Scientist: The target is a DUF3791 domain-containing protein from Prevotellaceae: MSKQVMDRIEYLVLLVAEFAAHNRVSEAKAYRYLNQYGALALCDKHYNVMHTLSVEENIQTLREYCQRRGGNL

The starting design is an 86-residue minibinder: SPFHVGTGLSSEEVLRKFLDLDEFYNLGPGPSADSPESDEEFIESVVRALRRYTPEQIEEIAQYLREHGTEESVRHYEEARRRLAA

Predicted structure:
Amino acid sequence: MSKQVMDRIEYLVLLVAEFAAHNRVSEAKAYRYLNQYGALALCDKHYNVMHTLSVEENIQTLREYCQRRGGNL
Amino acid sequence: SPFHVGTGLSSEEVLRKFLDLDEFYNLGPGPSADSPESDEEFIESVVRALRRYTPEQIEEIAQYLREHGTEESVRHYEEARRRLAA
Repeated sequence: MSKQVMDRIEYLVLLVAEFAAHNRVSEAKAYRYLNQYGALALCDKHYNVMHTLSVEENIQTLREYCQRRGGNL
Repeated sequence: SPFHVGTGLSSEEVLRKFLDLDEFYNLGPGPSADSPESDEEFIESVVRALRRYTPEQIEEIAQYLREHGTEESVRHYEEARRRLAA
């Protein structure tokens, strides 16, 4: 498995865990929620920029994106 | 990478957690983010993020993207920088 693929996997794992912790929900719920509102697609598309920014900015970006689409977290 | 909040996990543990998220493709893909509207939202989120960064950090990220990112990622980041300066 290439380093680039491993780095993207690590980013996704950490992002889901941090989103779950920040919102006090399980990782399974965070994953399903982020997928439901297109946030996983967003962070996949914009990986190159997003992974250079802080965890806090990543979480805020995902939260706002989901909220604009009807999300409640 | 600034996204370096340590989990303490080894590469093996990261991969195991990813396989636990294997439901990712079992749930099917969520809504696409491939639209001008979502790109615009993203650029604005970068503007807000960069307000918390020093000029030196902002330039370090720009240099990283020129060396390691895509042409599109550079365009989006530089547009955010332009808006921040406006």

How does it sit?

Colleague: All structures and binding effects here are computed, and none is measured. Binder helix 1 lies against target I9, L12 and V13, and the following loop runs past target Y31 and N35. Helix 2 meets target H46, V49 and M50, with salt bridges nearby, while helix 3 covers target N48, H51 and T52. This design is our first template, the running best against which edits are judged.

Scientist: What does S45->A do? That binder serine hydrogen-bonds to target T61.

Colleague: Predicted binding is essentially unchanged, and the template stays. Alanine still touches T61, so the hydrogen bond seems dispensable.

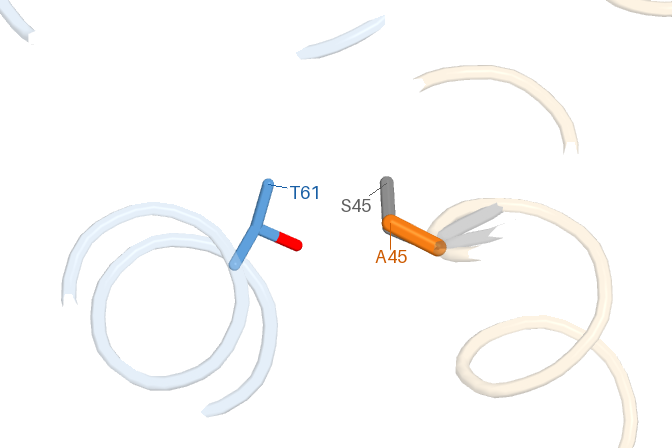
S45->A beside target T61, with the old side chain gray, the new one orange and target residues blue. Here and below, any dashes link polar atoms that lie close in one sampled model; the text counts only contacts that most of the models share.

Scientist: And F42->L? The helix 2 phenylalanine rests against target H46, V49 and M50.

Colleague: Predicted affinity is far lower, and the binder has no reliable placement. Leucine is hydrophobic too, but probably cannot cover this patch as a broad, flat ring does.

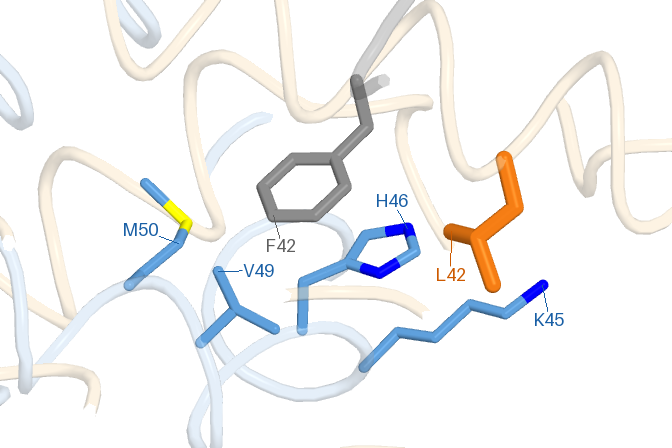
F42->L, overlaid on the earlier pose, with target K45, H46, V49 and M50.

Scientist: Suppose F42->H goes with L21->V, at a helix 1 leucine touching target Y31?

Colleague: The calculation strongly disfavors the pair, again leaving the pose uncertain. Histidine is smaller and more polar than phenylalanine, and valine has less reach than leucine. Either could be responsible.

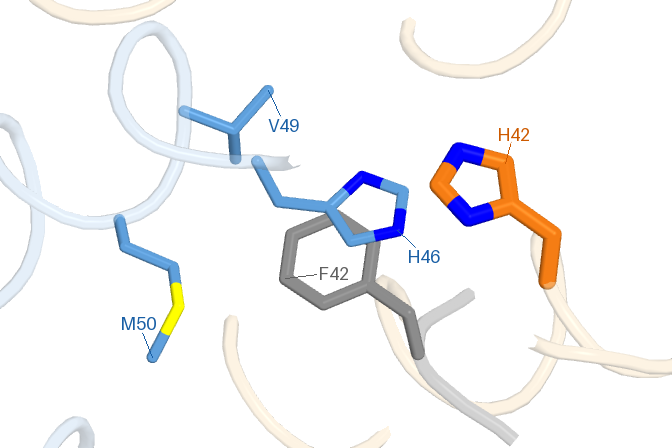
F42->H, overlaid on the earlier pose, with target H46, V49 and M50.

Scientist: What about F24->L, in the loop after helix 1? The phenylalanine has no consistent target contact.

Colleague: Predicted binding is improved, and this design becomes the template. Leucine only grazes target A28, while elsewhere binder H4 meets target D7 and binder E72 forms a salt bridge with target K45. The smaller side chain may let the binder settle differently, since its own contact explains little.

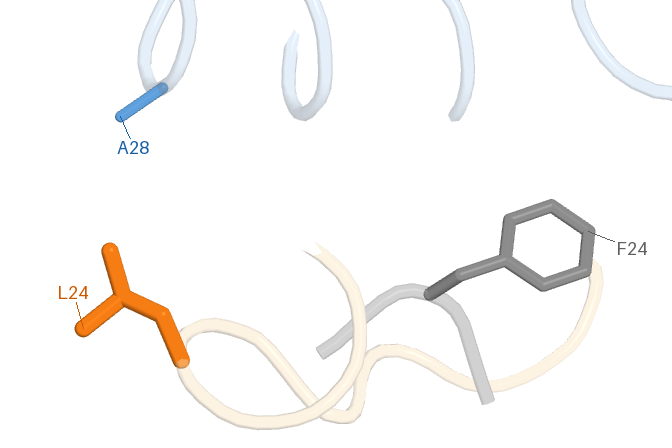
F24->L near target A28, with the old binder overlaid on the new pose.

Scientist: How do G30->D and E41->D fare? The loop glycine's backbone hydrogen-bonds to target N35, and the helix 2 glutamate touches target Y65 and pairs with target R68 and R69.

Colleague: Together they are predicted to weaken binding greatly. D41 keeps those partners, but the backbone bonds from binder positions 28 and 30 to N35 disappear. That suggests the loop needs glycine's flexibility, though neither edit is isolated.

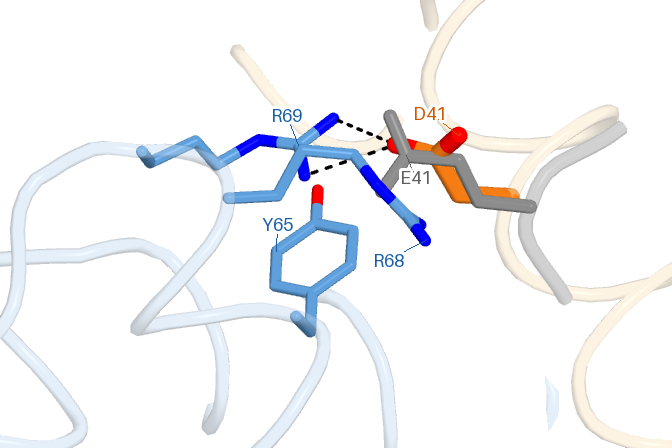
E41->D with target Y65, R68 and R69.

Scientist: Next are R48->F and I61->E. In the template, the helix 2 arginine pairs with target E57 and E64 and hydrogen-bonds to target T61. The helix 3 isoleucine touches target T52.

Colleague: Predicted affinity is much lower. F48 merely brushes E57, losing the arginine's polar network, while binder E61 still meets T52. Removing a positive charge and adding a negative one probably both suit this acidic region poorly.

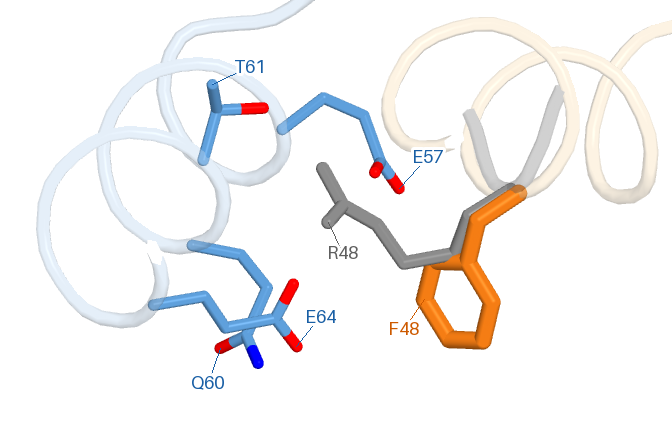
R48->F with target E57, Q60, T61 and E64.

Scientist: And Y53->F? This binder loop tyrosine lies against target L53 and hydrogen-bonds to the backbone of target S54.

Colleague: Predicted binding is reduced. The ring still meets L53, but the hydrogen bond is gone, along with a few contacts elsewhere. The hydroxyl likely helps anchor the loop.

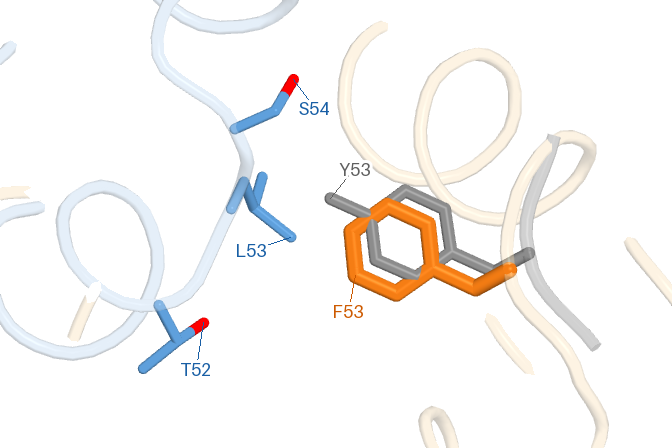
Y53->F with target T52, L53 and S54.

Scientist: What happens with P31->W and R52->A? The loop proline sits against target Q36, Y37 and G38, and the helix 2 arginine pairs with target E57.

Colleague: This design is heavily disfavored by the calculation. Tryptophan lies against target L40 and A41 instead, binder G28 loses its bond to target N35, and alanine cannot form the salt bridge. A displaced loop, the missing charge or both could account for it.

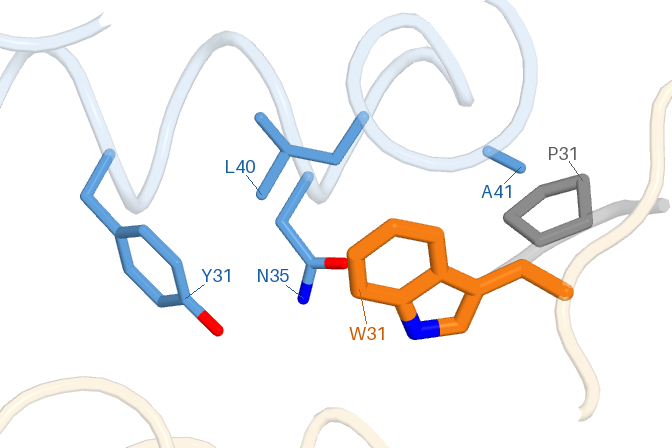
P31->W with target Y31, N35, L40 and A41, the old binder overlaid on the new pose.

Scientist: Take A33->S with I61->Y. The loop alanine touches target A41 and L42, and the isoleucine touches target T52.

Colleague: Predicted binding is sharply reduced. Serine keeps L42 but loses A41, and tyrosine still meets T52. Added polarity at binder position 33 or bulk at 61 may fit badly, but these modest contact changes don't explain so large a drop.

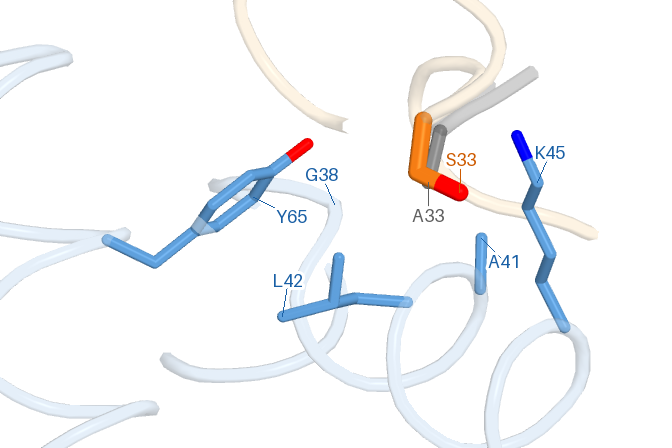
A33->S with target G38, A41, L42, K45 and Y65.

Scientist: How about E44->D and L65->V? The helix 2 glutamate has no regular partner on the target, while the helix 3 leucine touches target N48 and V49.

Colleague: Predicted affinity is lower. D44 also stays clear of the target, and valine reaches V49 but not N48. Lost reach is plausible, though both new residues also tend to favor helices less.

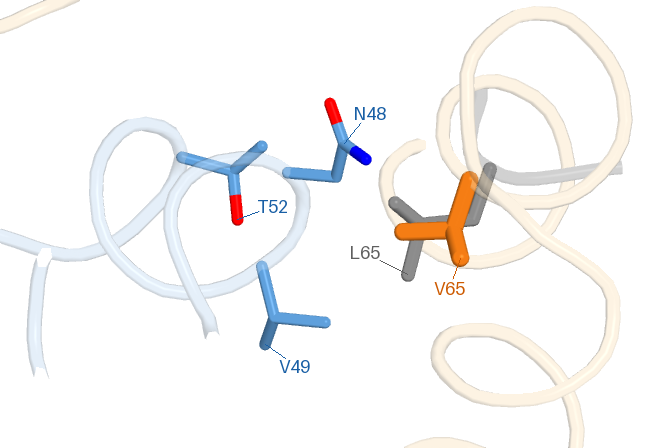
L65->V with target N48, V49 and T52.

Scientist: Now D22->T and Y25->P? The helix 1 aspartate skims target Y31, and the loop tyrosine lies against target A28, Y31 and R32.

Colleague: The pair is predicted to strengthen binding, so it joins F24->L in the template. Threonine still only skims Y31, and proline makes no lasting contact. However, binder L24 now covers the tyrosine's former patch, and binder L15 and L21 gain target I9 and E27, respectively. Proline may shape the loop to seat its neighbors, though threonine could contribute too.

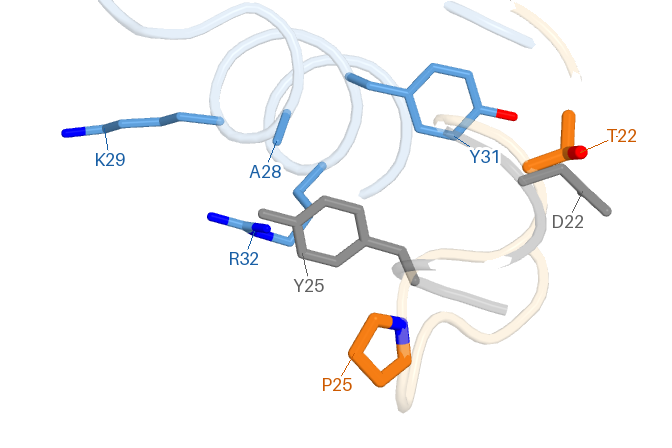
Y25->P and D22->T with target A28, K29, Y31 and R32.

Scientist: What of K17->D with A49->V? The helix 1 lysine touches target V13 and pairs with target E27, and the helix 2 alanine sits against target E57.

Colleague: Predicted affinity falls steeply, and no dependable pose emerges. Aspartate would put a negative charge near E27, and branched valine might crowd E57, but their effects can't be separated.

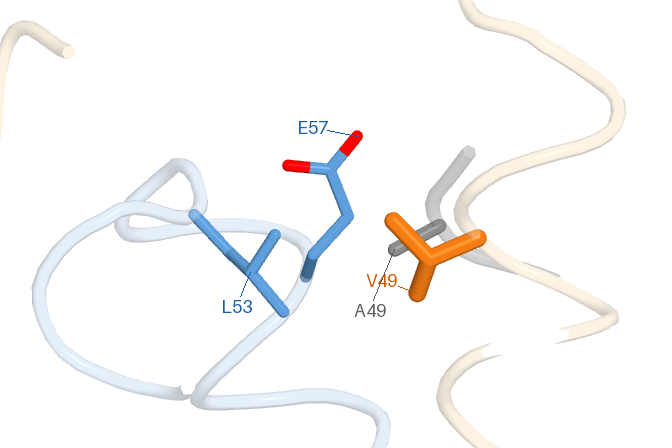
A49->V with target L53 and E57.

Scientist: And G6->R, near the binder's N terminus? The glycine lightly contacts target E10 and L14.

Colleague: Predicted binding is about the same, so the template keeps glycine. Arginine forms salt bridges with target D7 and E10, but comes close to the positive target K3, and binder H4 loses its hold on E10. The gains and losses may cancel.

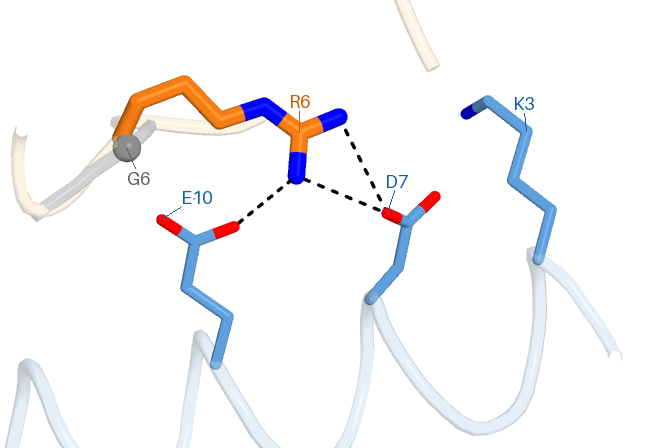
G6->R with target K3, D7 and E10.

Scientist: What follows from R48->M and A49->E? The arginine engages target E57, Q60, T61 and E64, and the alanine touches E57.

Colleague: The calculation disfavors this design by a wide margin. The pose shifts, leaving methionine without a stable contact and glutamate faintly touching target I9 and L12. As with R48->F and I61->E, a positive charge is removed and a negative one added near an acidic surface, which may repel the helix.

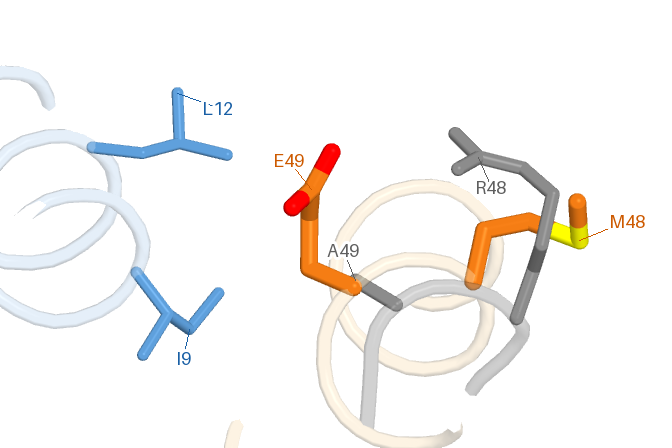
R48->M and A49->E with target I9 and L12, the old binder overlaid on the new pose.

Scientist: What about Y64->F? This helix 3 tyrosine lies against target H51 and T52 and hydrogen-bonds to H51.

Colleague: Predicted affinity is lower. The ring keeps both neighbors but loses the hydrogen bond, and binder F3 and H4 lose contacts too. As at binder Y53, the hydroxyl appears to matter.

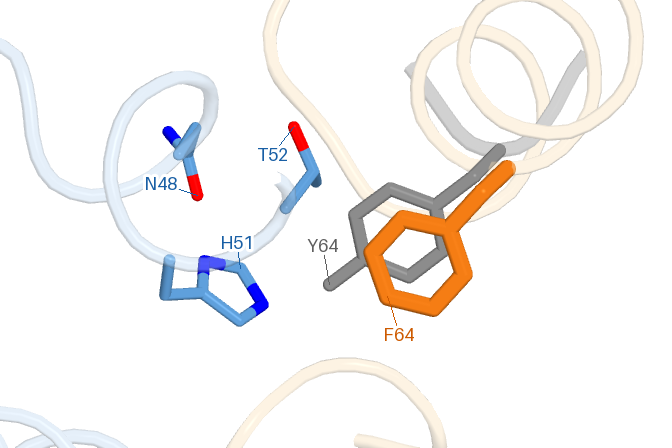
Y64->F with target N48, H51 and T52.

Scientist: And H4->R with F42->M? The histidine touches target D7 and hydrogen-bonds to target E10, while the phenylalanine covers target H46, V49 and M50.

Colleague: They are predicted to weaken binding substantially. Arginine finds no settled partner, and binder S1 lets go of target H51. Methionine keeps the phenylalanine's neighbors, though perhaps less snugly. That fits the other edits at position 42, but H4->R may share the cost.

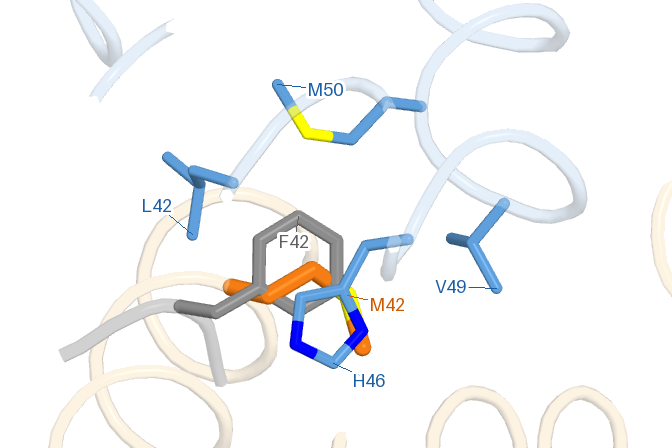
F42->M with target L42, H46, V49 and M50.

Scientist: Which design is best overall?

Colleague: The template carrying F24->L, D22->T and Y25->P. Its predicted binding is greatly improved over the start, and its interface is modelled with confidence.

Its sequence is: SPFHVGTGLSSEEVLRKFLDLTELPNLGPGPSADSPESDEEFIESVVRALRRYTPEQIEEIAQYLREHGTEESVRHYEEARRRLAA

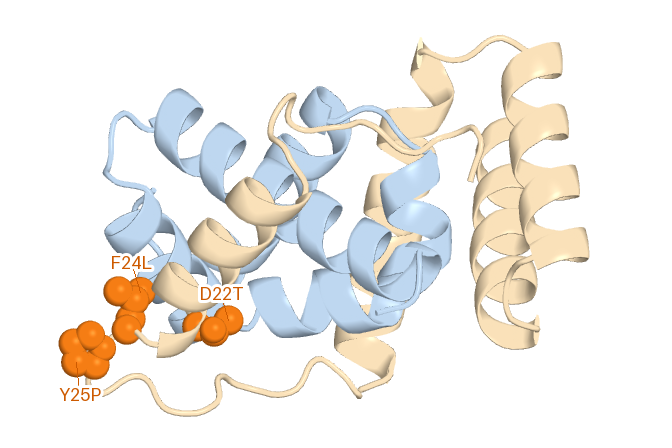
The final complex, with the target pale blue, the binder pale orange and side chains that differ from the start as orange spheres.

Scientist: So what does this target want from a binder?

Colleague: Judging by single edits, the predictions favor phenylalanine at binder position 42, over target H46, V49 and M50, and tyrosines at 53 and 64, bonding to the backbone of target S54 and to target H51. They also favor leucine at 24, near target A28, Y31 and R32, with T22 and P25 adding further benefit as a pair.

Paired edits give less certain guidance. They point to positive binder side chains facing target acids: K17 at E27, R48 at E57 and E64, and R52 at E57. They also support keeping binder G30, P31 and A33 in the loop, a small A49, and hydrophobic L21, I61 and L65.

The predictions argue against replacing the ring at binder position 42, removing those tyrosine hydroxyls, crowding the loop by target N35, or putting negative charge beside the target's glutamates. Polar contacts don't always pay, though: losing the hydrogen bond at binder position 45 or adding salt bridges at 6 leaves predicted binding about the same.